Editing a nanobody against cytochrome C

The target was cytochrome C from unclassified Flavobacteriaceae: MRFIFLIILLSTSSLAQQSSGDSYMRGQMLYVDFCVRCHLPDGTGETGLIPPLANADFLQDIQATVQSIKYGIHGPITVNGLIYNNTMAPMGLENDEIADVTNYILNSWGNSADVIVTEAYVREIKETK

The starting nanobody, numbered sequentially along its chain, was: QVQLQESGGGLVQAGGSLRLSCAASGYTFSIRSMGWYRQAPGKEREFVAAINRDGNTIYADSVKGRFTISRDNAKNTVYLQMNSLKPEDTAVYYCAALTRRDYSELYWGQGTQVTVSS

This is the structural model for those sequences.
Amino acid sequence: MRFIFLIILLSTSSLAQQSSGDSYMRGQMLYVDFCVRCHLPDGTGETGLIPPLANADFLQDIQATVQSIKYGIHGPITVNGLIYNNTMAPMGLENDEIADVTNYILNSWGNSADVIVTEAYVREIKETK
Amino acid sequence: QVQLQESGGGLVQAGGSLRLSCAASGYTFSIRSMGWYRQAPGKEREFVAAINRDGNTIYADSVKGRFTISRDNAKNTVYLQMNSLKPEDTAVYYCAALTRRDYSELYWGQGTQVTVSS
């Protein structure tokens, strides 16, 4: 029983690694389609107008990141010590697409995350006032 | 259930041009966006260009102004016109399609070799 479970874990680890790699590439295509016009291919945004995603401290809060994509966000927010007071409307992405684009963002341009965002996680995220 | 077939790769001298094509077949009504990635030996696959259903286009900085992506929706085909080619453009070029039925899925072509000699 334990040995079979360990073999299953190794299989799920390999599958999870492949799945996160697939999520990253799907996320990139979604980023290019929905995000890049504002945040740019290098995630730098526009200082004072469009917050950066590259090395962005805001992204350390994964829940807030997902909420921003799912429901939109309006200022004021602070990113890397600068205040941004604009509005990002929700893009109409589905929960699996939000997970994929979030995984891409969290692991691009100097960002890294220890977790993989899932569709189930995104589904449970609710809008805050 | 989407198949992608690239064509148009080959050997060209620096400064030359190539036109790549990628024809999609199968459940093509589910395609939302298509694009091109490339992979040089010993490097990770990198983004080149994408085009969405509405015809909006985005390019990697390294190719902007030299490459043009376009699509023919009637033929379910995307093209990559590559001008002013440089040796650093040498890679296998992969067509990619992002589809949506129940979930988003990413499909890849077999790849076509582009070699730019100096």
């Amino acid at each position: 029983m334990r040995f079979i479970f360990l073999i299953i874990l190794l299989s799920t680890s390999s599958l999870a690694q492949q799945s996160s790699g697939d999520s990253y590439m799907r996320g990139q295509m979604l980023y290019v389609d929905f995000c890049v016009r504002c945040h740019l291919p290098d995630g730098t945004g526009e200082t004072g107008l469009i917050p950066p995603l590259a090395n962005a401290d805001f992204l350390q809060d994964i829940q807030a990141t997902v909420q921003s994509i799912k429901y939109g966000i309006h200022g004021p927010i602070t990113v890397n010590g600068l205040i941004y007071n604009n509005t990002m409307a929700p893009m109409g992405l589905e929960n699996d697409e939000i997970a994929d684009v979030t995984n891409y963002i969290l692991n691009s341009w100097g960002n890294s995350a220890d977790v993989i965002v899932t569709e189930a996680y995104v589904r449970e995220i609710k809008e805050t006032k | 259930q989407v198949q992608l077939q690239e064509s148009g790769g080959g050997l060209v001298q620096a400064g030359g041009s190539l036109r790549l094509s990628c024809a999609a077949s199968g459940y093509t009504f589910s395609i939302r966006s298509m694009g091109w990635y490339r992979q040089a030996p010993g490097k990770e696959r990198e983004f080149v260009a994408a085009i969405n259903r509405d015809g909006n286009t985005i390019y990697a900085d390294s190719v902007k102004g030299r490459f043009t992506i376009s699509r023919d929706n009637a033929k379910n085909t995307v093209y990559l016109q590559m001008n002013s080619l440089k040796p650093e453009d040498t890679a296998v070029y992969y067509c990619a399609a992002l589809t949506r039925r129940d979930y988003s899925e990413l499909y890849w072509g077999q790849g076509t070799q582009v070699t730019v000699s100096s």

Every structure and binding outcome here was predicted, and none was measured.

The first mutant carried N52→K in CDR2, where the asparagine only grazed the target's D33. Binding was predicted to weaken, so the starting design remained the parent. The lysine lay against D33 and hydrogen-bonded to its backbone, but formed no salt bridge, and the pose shifted. The longer side chain may have fitted only by displacing the binder.

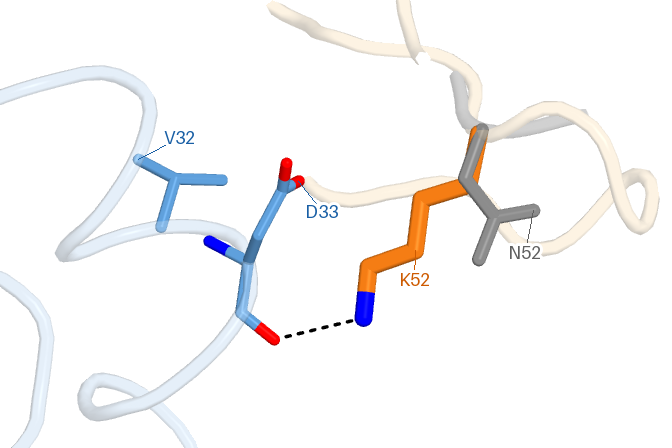
N52→K near the target's V32 and D33, with the old binder laid onto the new pose; old side chains are gray, new ones orange and target residues blue. Here and below, any dashes link polar atoms that lie close in one sampled model; the text goes by what most predictions agree on, which may be fewer bonds.

L98→F changed a CDR3 leucine that rested on the target's M29 and L30. Computed affinity rose, and this mutant became the parent. The phenylalanine kept both partners, while the binder's A50 reached the target's M29 and its R100 reached F34. The ring may have seated the neighbouring residues more snugly in this background.

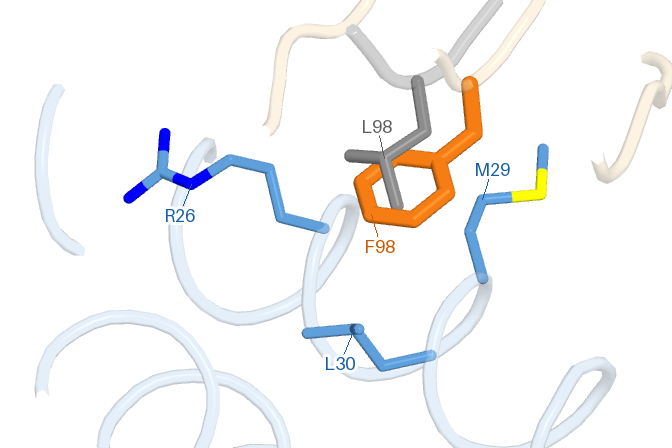
L98→F beside the target's R26, M29 and L30.

M34→L replaced a CDR1 methionine that had little contact with the target's M29. The mutant was expected to bind about as tightly as the parent, which was kept. Leucine was just as marginal a contact, as might be expected at a position that usually faces the nanobody's core.

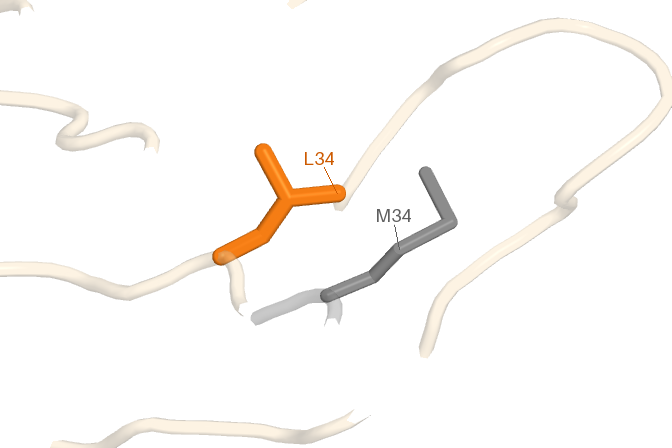
M34→L, with no target residue near enough to be drawn.

S33→L altered the adjacent serine, which sat against the target's M29. Predicted binding deteriorated sharply, and the edit was dropped. The mutant could not be placed reliably on the target. Leucine would suit a methionine chemically, so the likelier problem was lack of room for a branched side chain so close to the target's helix.

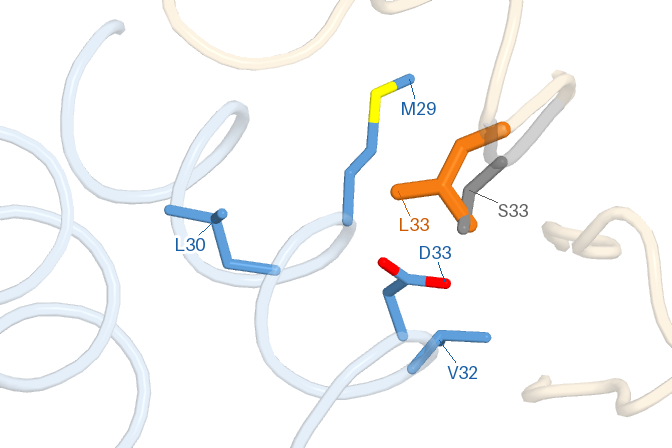
S33→L among the target's M29, L30, V32 and D33.

Next came R32→G + S104→Y. The binder's R32, in CDR1, had formed a salt bridge with the target's D33, and its S104, in CDR3, had hydrogen-bonded to E97. The modelled interaction was stronger than the parent's, and both edits were carried forward.

Glycine made no steady contact, but tyrosine spread across the target's R26, D96, E97 and D100, hydrogen-bonding to the last. The binder's S33 gained a hydrogen bond to the backbone of M29, and its N52 gained one to D33, although its R45 and A50 lost contact with M25 and M29, respectively. Broader coverage and closer seating could have outweighed the lost salt bridge, but the gain could not be assigned to either edit alone.

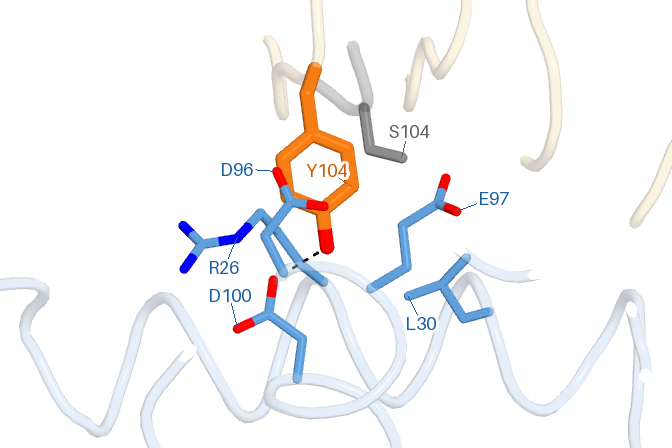
S104→Y with the target's R26, L30, D96, E97 and D100.

A96→G + R100→Q changed two CDR3 residues. The alanine had only brushed the target's M29, whereas the arginine lay on L30 and F34 and formed a salt bridge with E97. The prediction was a badly impaired binder, and neither edit was kept. No dependable pose emerged. Glutamine could not replace the charge pairing, and glycine may have loosened the base of the loop; either could have been responsible.

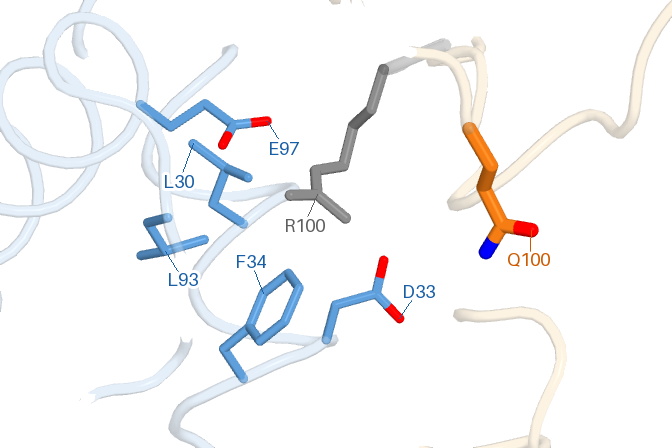
R100→Q near the target's L30, F34 and E97, with the mutant laid onto the parent's pose.

Y104→L replaced the binder's tyrosine that spanned the target's R26, D96, E97 and D100. The result was a large predicted loss of binding, so tyrosine stayed. Leucine reached only D96 and E97, and the binder's N52 lost its hydrogen bond to D33. New contacts from the binder's S33 and A50 did not compensate. This charged patch seemed to favor a broad ring with a hydroxyl for D100 over a purely aliphatic side chain.

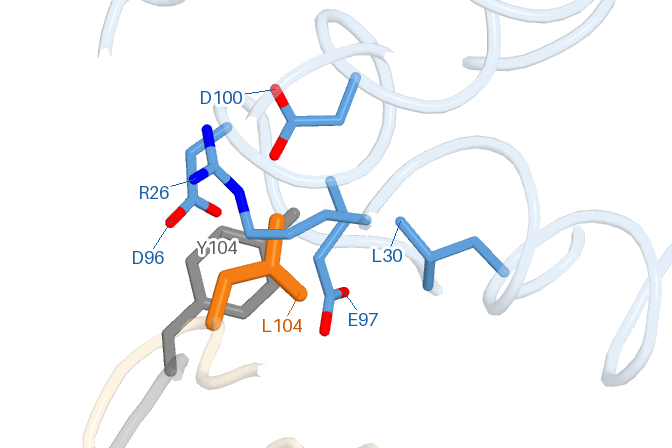
Y104→L facing the target's R26, D96, E97 and D100.

G35→W put a large ring where the binder's glycine had scarcely met the target's M29. Computed affinity fell steeply, and the parent was retained. Tryptophan did contact the target's Q28, M29 and V32, but the binder's Y37 lost its hydrogen bond to Q28. The binder's S33 also lost its hold on M29, gaining instead a backbone hydrogen bond to D33. The ring probably acted as a wedge between closely fitted surfaces.

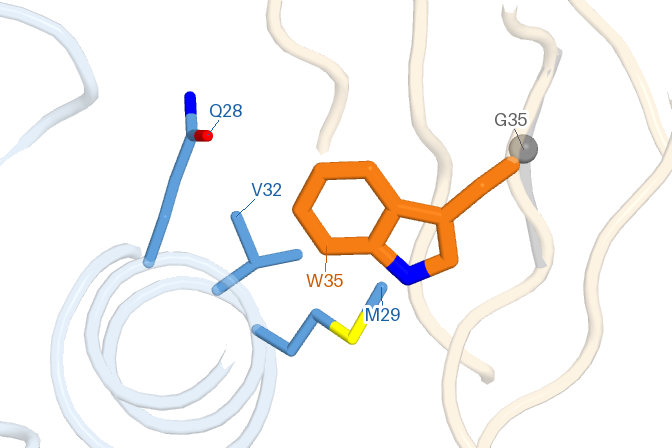
G35→W against the target's Q28, M29 and V32, with the old binder laid onto the new pose.

L106→W enlarged a CDR3 residue that lay across the target's M25 and M29. This mutant was expected to bind far less tightly and was set aside. Tryptophan kept both methionines and added R26, and the binder's Y37 picked up M29. Across the interface, however, the binder's N52 lost its hydrogen bond to D33, and its I58 left Y31 and V36. Extra bulk at one end may have tilted CDR2 away at the other.

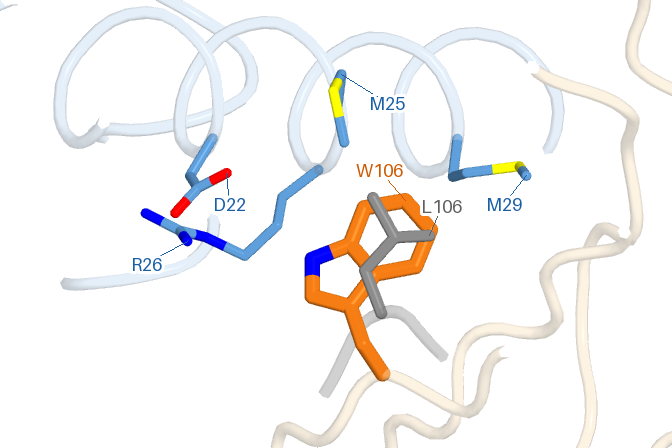
L106→W beside the target's M25, R26 and M29.

N56→S shortened a CDR2 residue that touched the target's V36. Predicted binding held roughly steady, and the parent was unchanged. Serine only skimmed the target's V32, V36 and R37, and the binder's N52 lost its hydrogen bond to D33. Neither that bond nor the V36 contact appeared to contribute much.

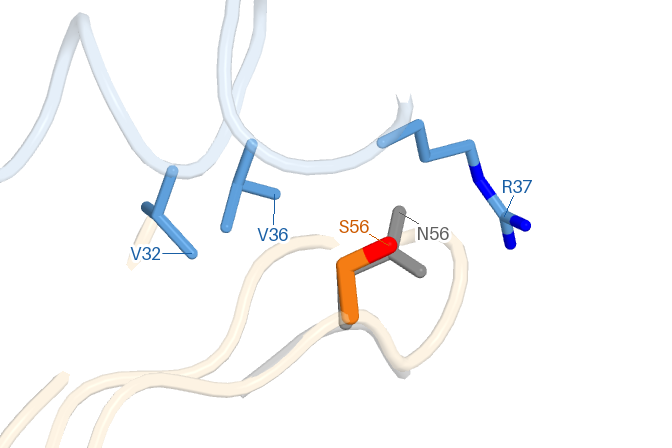
N56→S near the target's V32, V36 and R37.

L106→K put a charge in place of the binder's leucine on the target's M25 and M29. The modelled interaction was much weaker than the parent's, and leucine was kept. No reliable binding arrangement was found. Lysine's amine would be a poor match for two methionines, with the target's positive R26 nearby. Together with the tryptophan result, this suggested a site selective for both size and hydrophobicity.

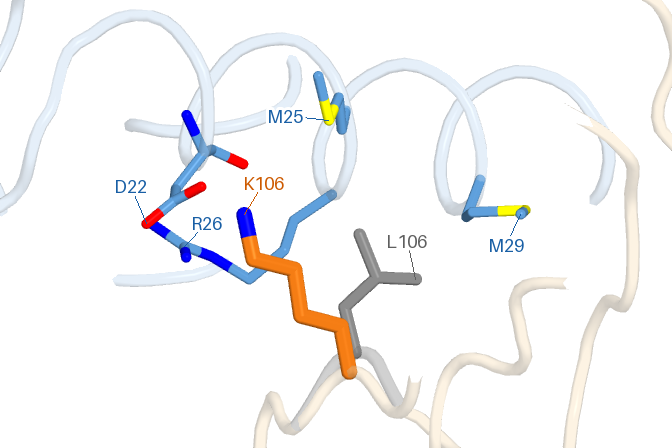
L106→K near the target's D22, M25, R26 and M29, with the mutant laid onto the parent's pose.

I58→V trimmed one carbon from a CDR2 residue touching the target's Y31, V32, V36 and P41. The prediction was a poorer binder, so isoleucine stayed. Valine held the other partners but lost Y31, while the binder's R45 regained M25. Isoleucine's extra reach probably filled this hydrophobic patch more completely.

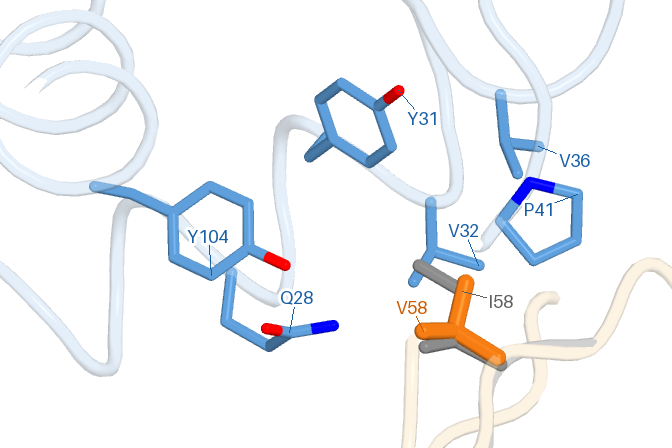
I58→V among the target's Y31, V32, V36 and P41.

F98→L restored the binder's original residue where phenylalanine now contacted the target's R26, M29 and L30. Binding was predicted to improve, and this mutant became the parent. Leucine kept the same partners. The binder's Y104 gained L30 and its S33 gained a backbone hydrogen bond to D33, while its N52 lost a hydrogen bond to that aspartate. Phenylalanine had been favored before R32→G + S104→Y, so the preference evidently depended on context. Perhaps the smaller leucine left the tyrosine room to settle on L30.

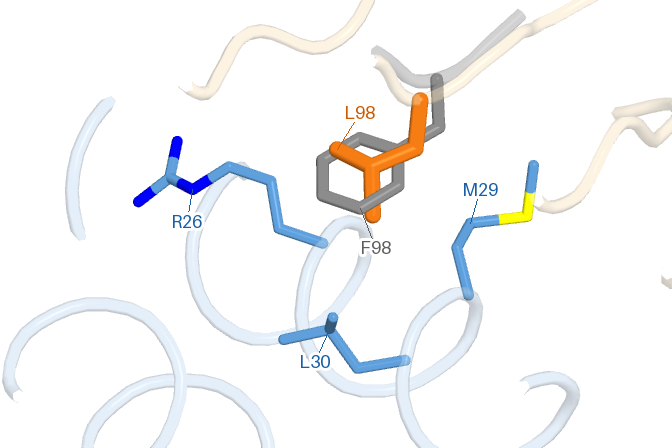
F98→L beside the target's R26, M29 and L30.

G32→L added a side chain where the binder's glycine had made only glancing contact with the target's D33. Computed affinity dropped heavily, and glycine was retained. Leucine found no steady partner. The binder's R100 gained L30, but its S33 lost its grip on M29 and its backbone hydrogen bond to D33. Glycine may have allowed a loop shape that positioned the serine, whereas leucine disturbed it without offering the salt bridge that arginine once had.

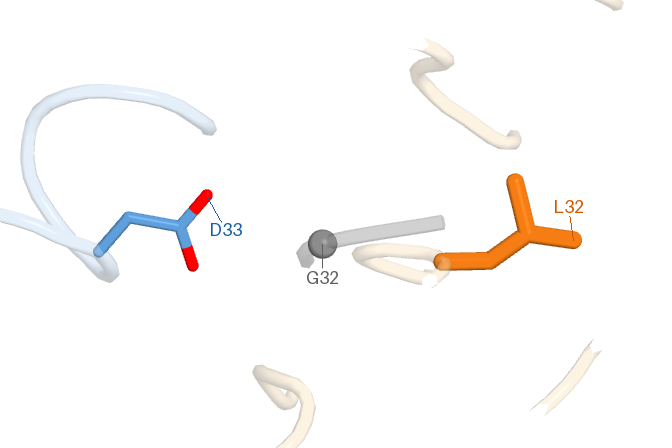
G32→L near the target's D33.

L98→R introduced a charge at the binder's leucine on the target's R26, M29 and L30. The mutant was expected to bind less tightly and was not taken forward. Arginine kept M29 and L30, lost R26, and formed salt bridges with D33 and E97. Meanwhile, the binder's R100 lost both F34 and its own bridge to E97, and its N52 came off D33. The two arginines probably competed for one acidic partner, so the new bridges came at the expense of existing contacts.

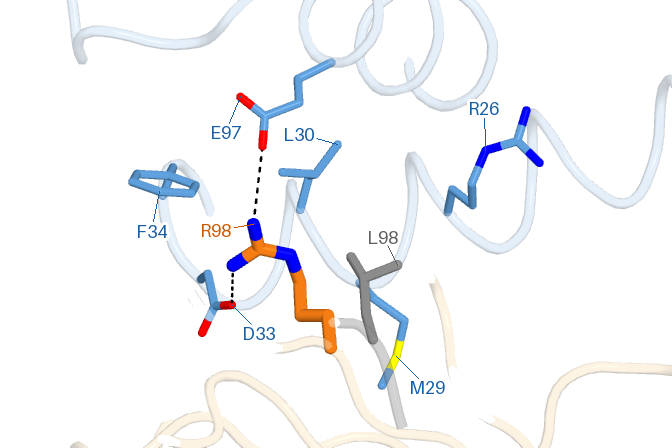
L98→R among the target's M29, L30, D33 and E97.

I51→L + A97→D changed binder residues that only brushed the target's V32 and M29, respectively. Predicted binding deteriorated severely, and both edits were discarded. No trustworthy pose was obtained, so contacts could not explain the loss. A charge buried at the base of CDR3 was a plausible cause, but the aspartate was never tested apart from the leucine.

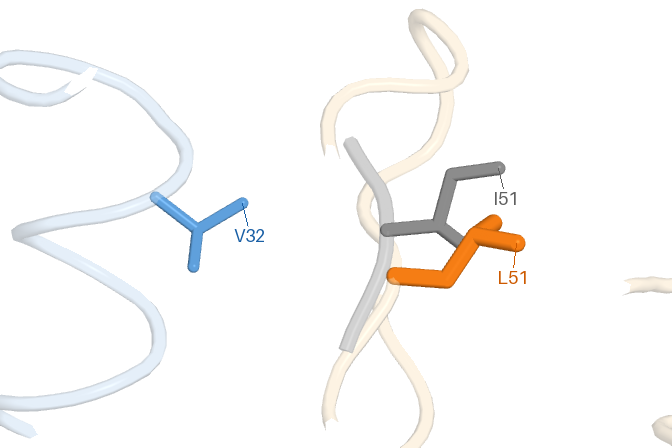
I51→L near the target's V32.

The best design was therefore the parent established by F98→L, which differed from the start only by R32→G + S104→Y. It had a confidently modelled interface and was predicted to bind far better than the starting nanobody.

Its sequence was: QVQLQESGGGLVQAGGSLRLSCAASGYTFSIGSMGWYRQAPGKEREFVAAINRDGNTIYADSVKGRFTISRDNAKNTVYLQMNSLKPEDTAVYYCAALTRRDYYELYWGQGTQVTVSS

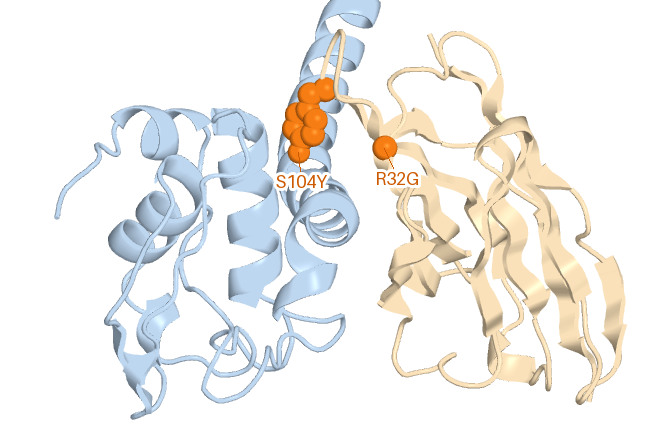
The final complex, with the target pale blue, the binder pale orange and the side chains that differ from the start as orange spheres.

Overall, the predictions favored close hydrophobic packing along the target's helical face from M25 to V32, with polar contacts around it. On the binder, that meant leucine at 106 over M25 and M29, leucine at 98 over M29 and L30 once Y104 was present, and isoleucine at 58 near V32 and P41. The framework's Y37, F47 and W108 covered M25 and Q28, though none was varied. At the target's acidic patch, the favored arrangement was a tyrosine at binder position 104 hydrogen-bonding to D100, alongside R100 paired with E97.

The predictions also favored small residues at binder positions 32, 33 and 35, with S33 hydrogen-bonding to the target's D33 and the backbone of M29. Positions 34 and 56 tolerated the conservative edits tried. The changes to avoid were bulky residues at those tight CDR1 positions or at 106, and positive charges at 52, 98 or 106, even where they brought new contacts.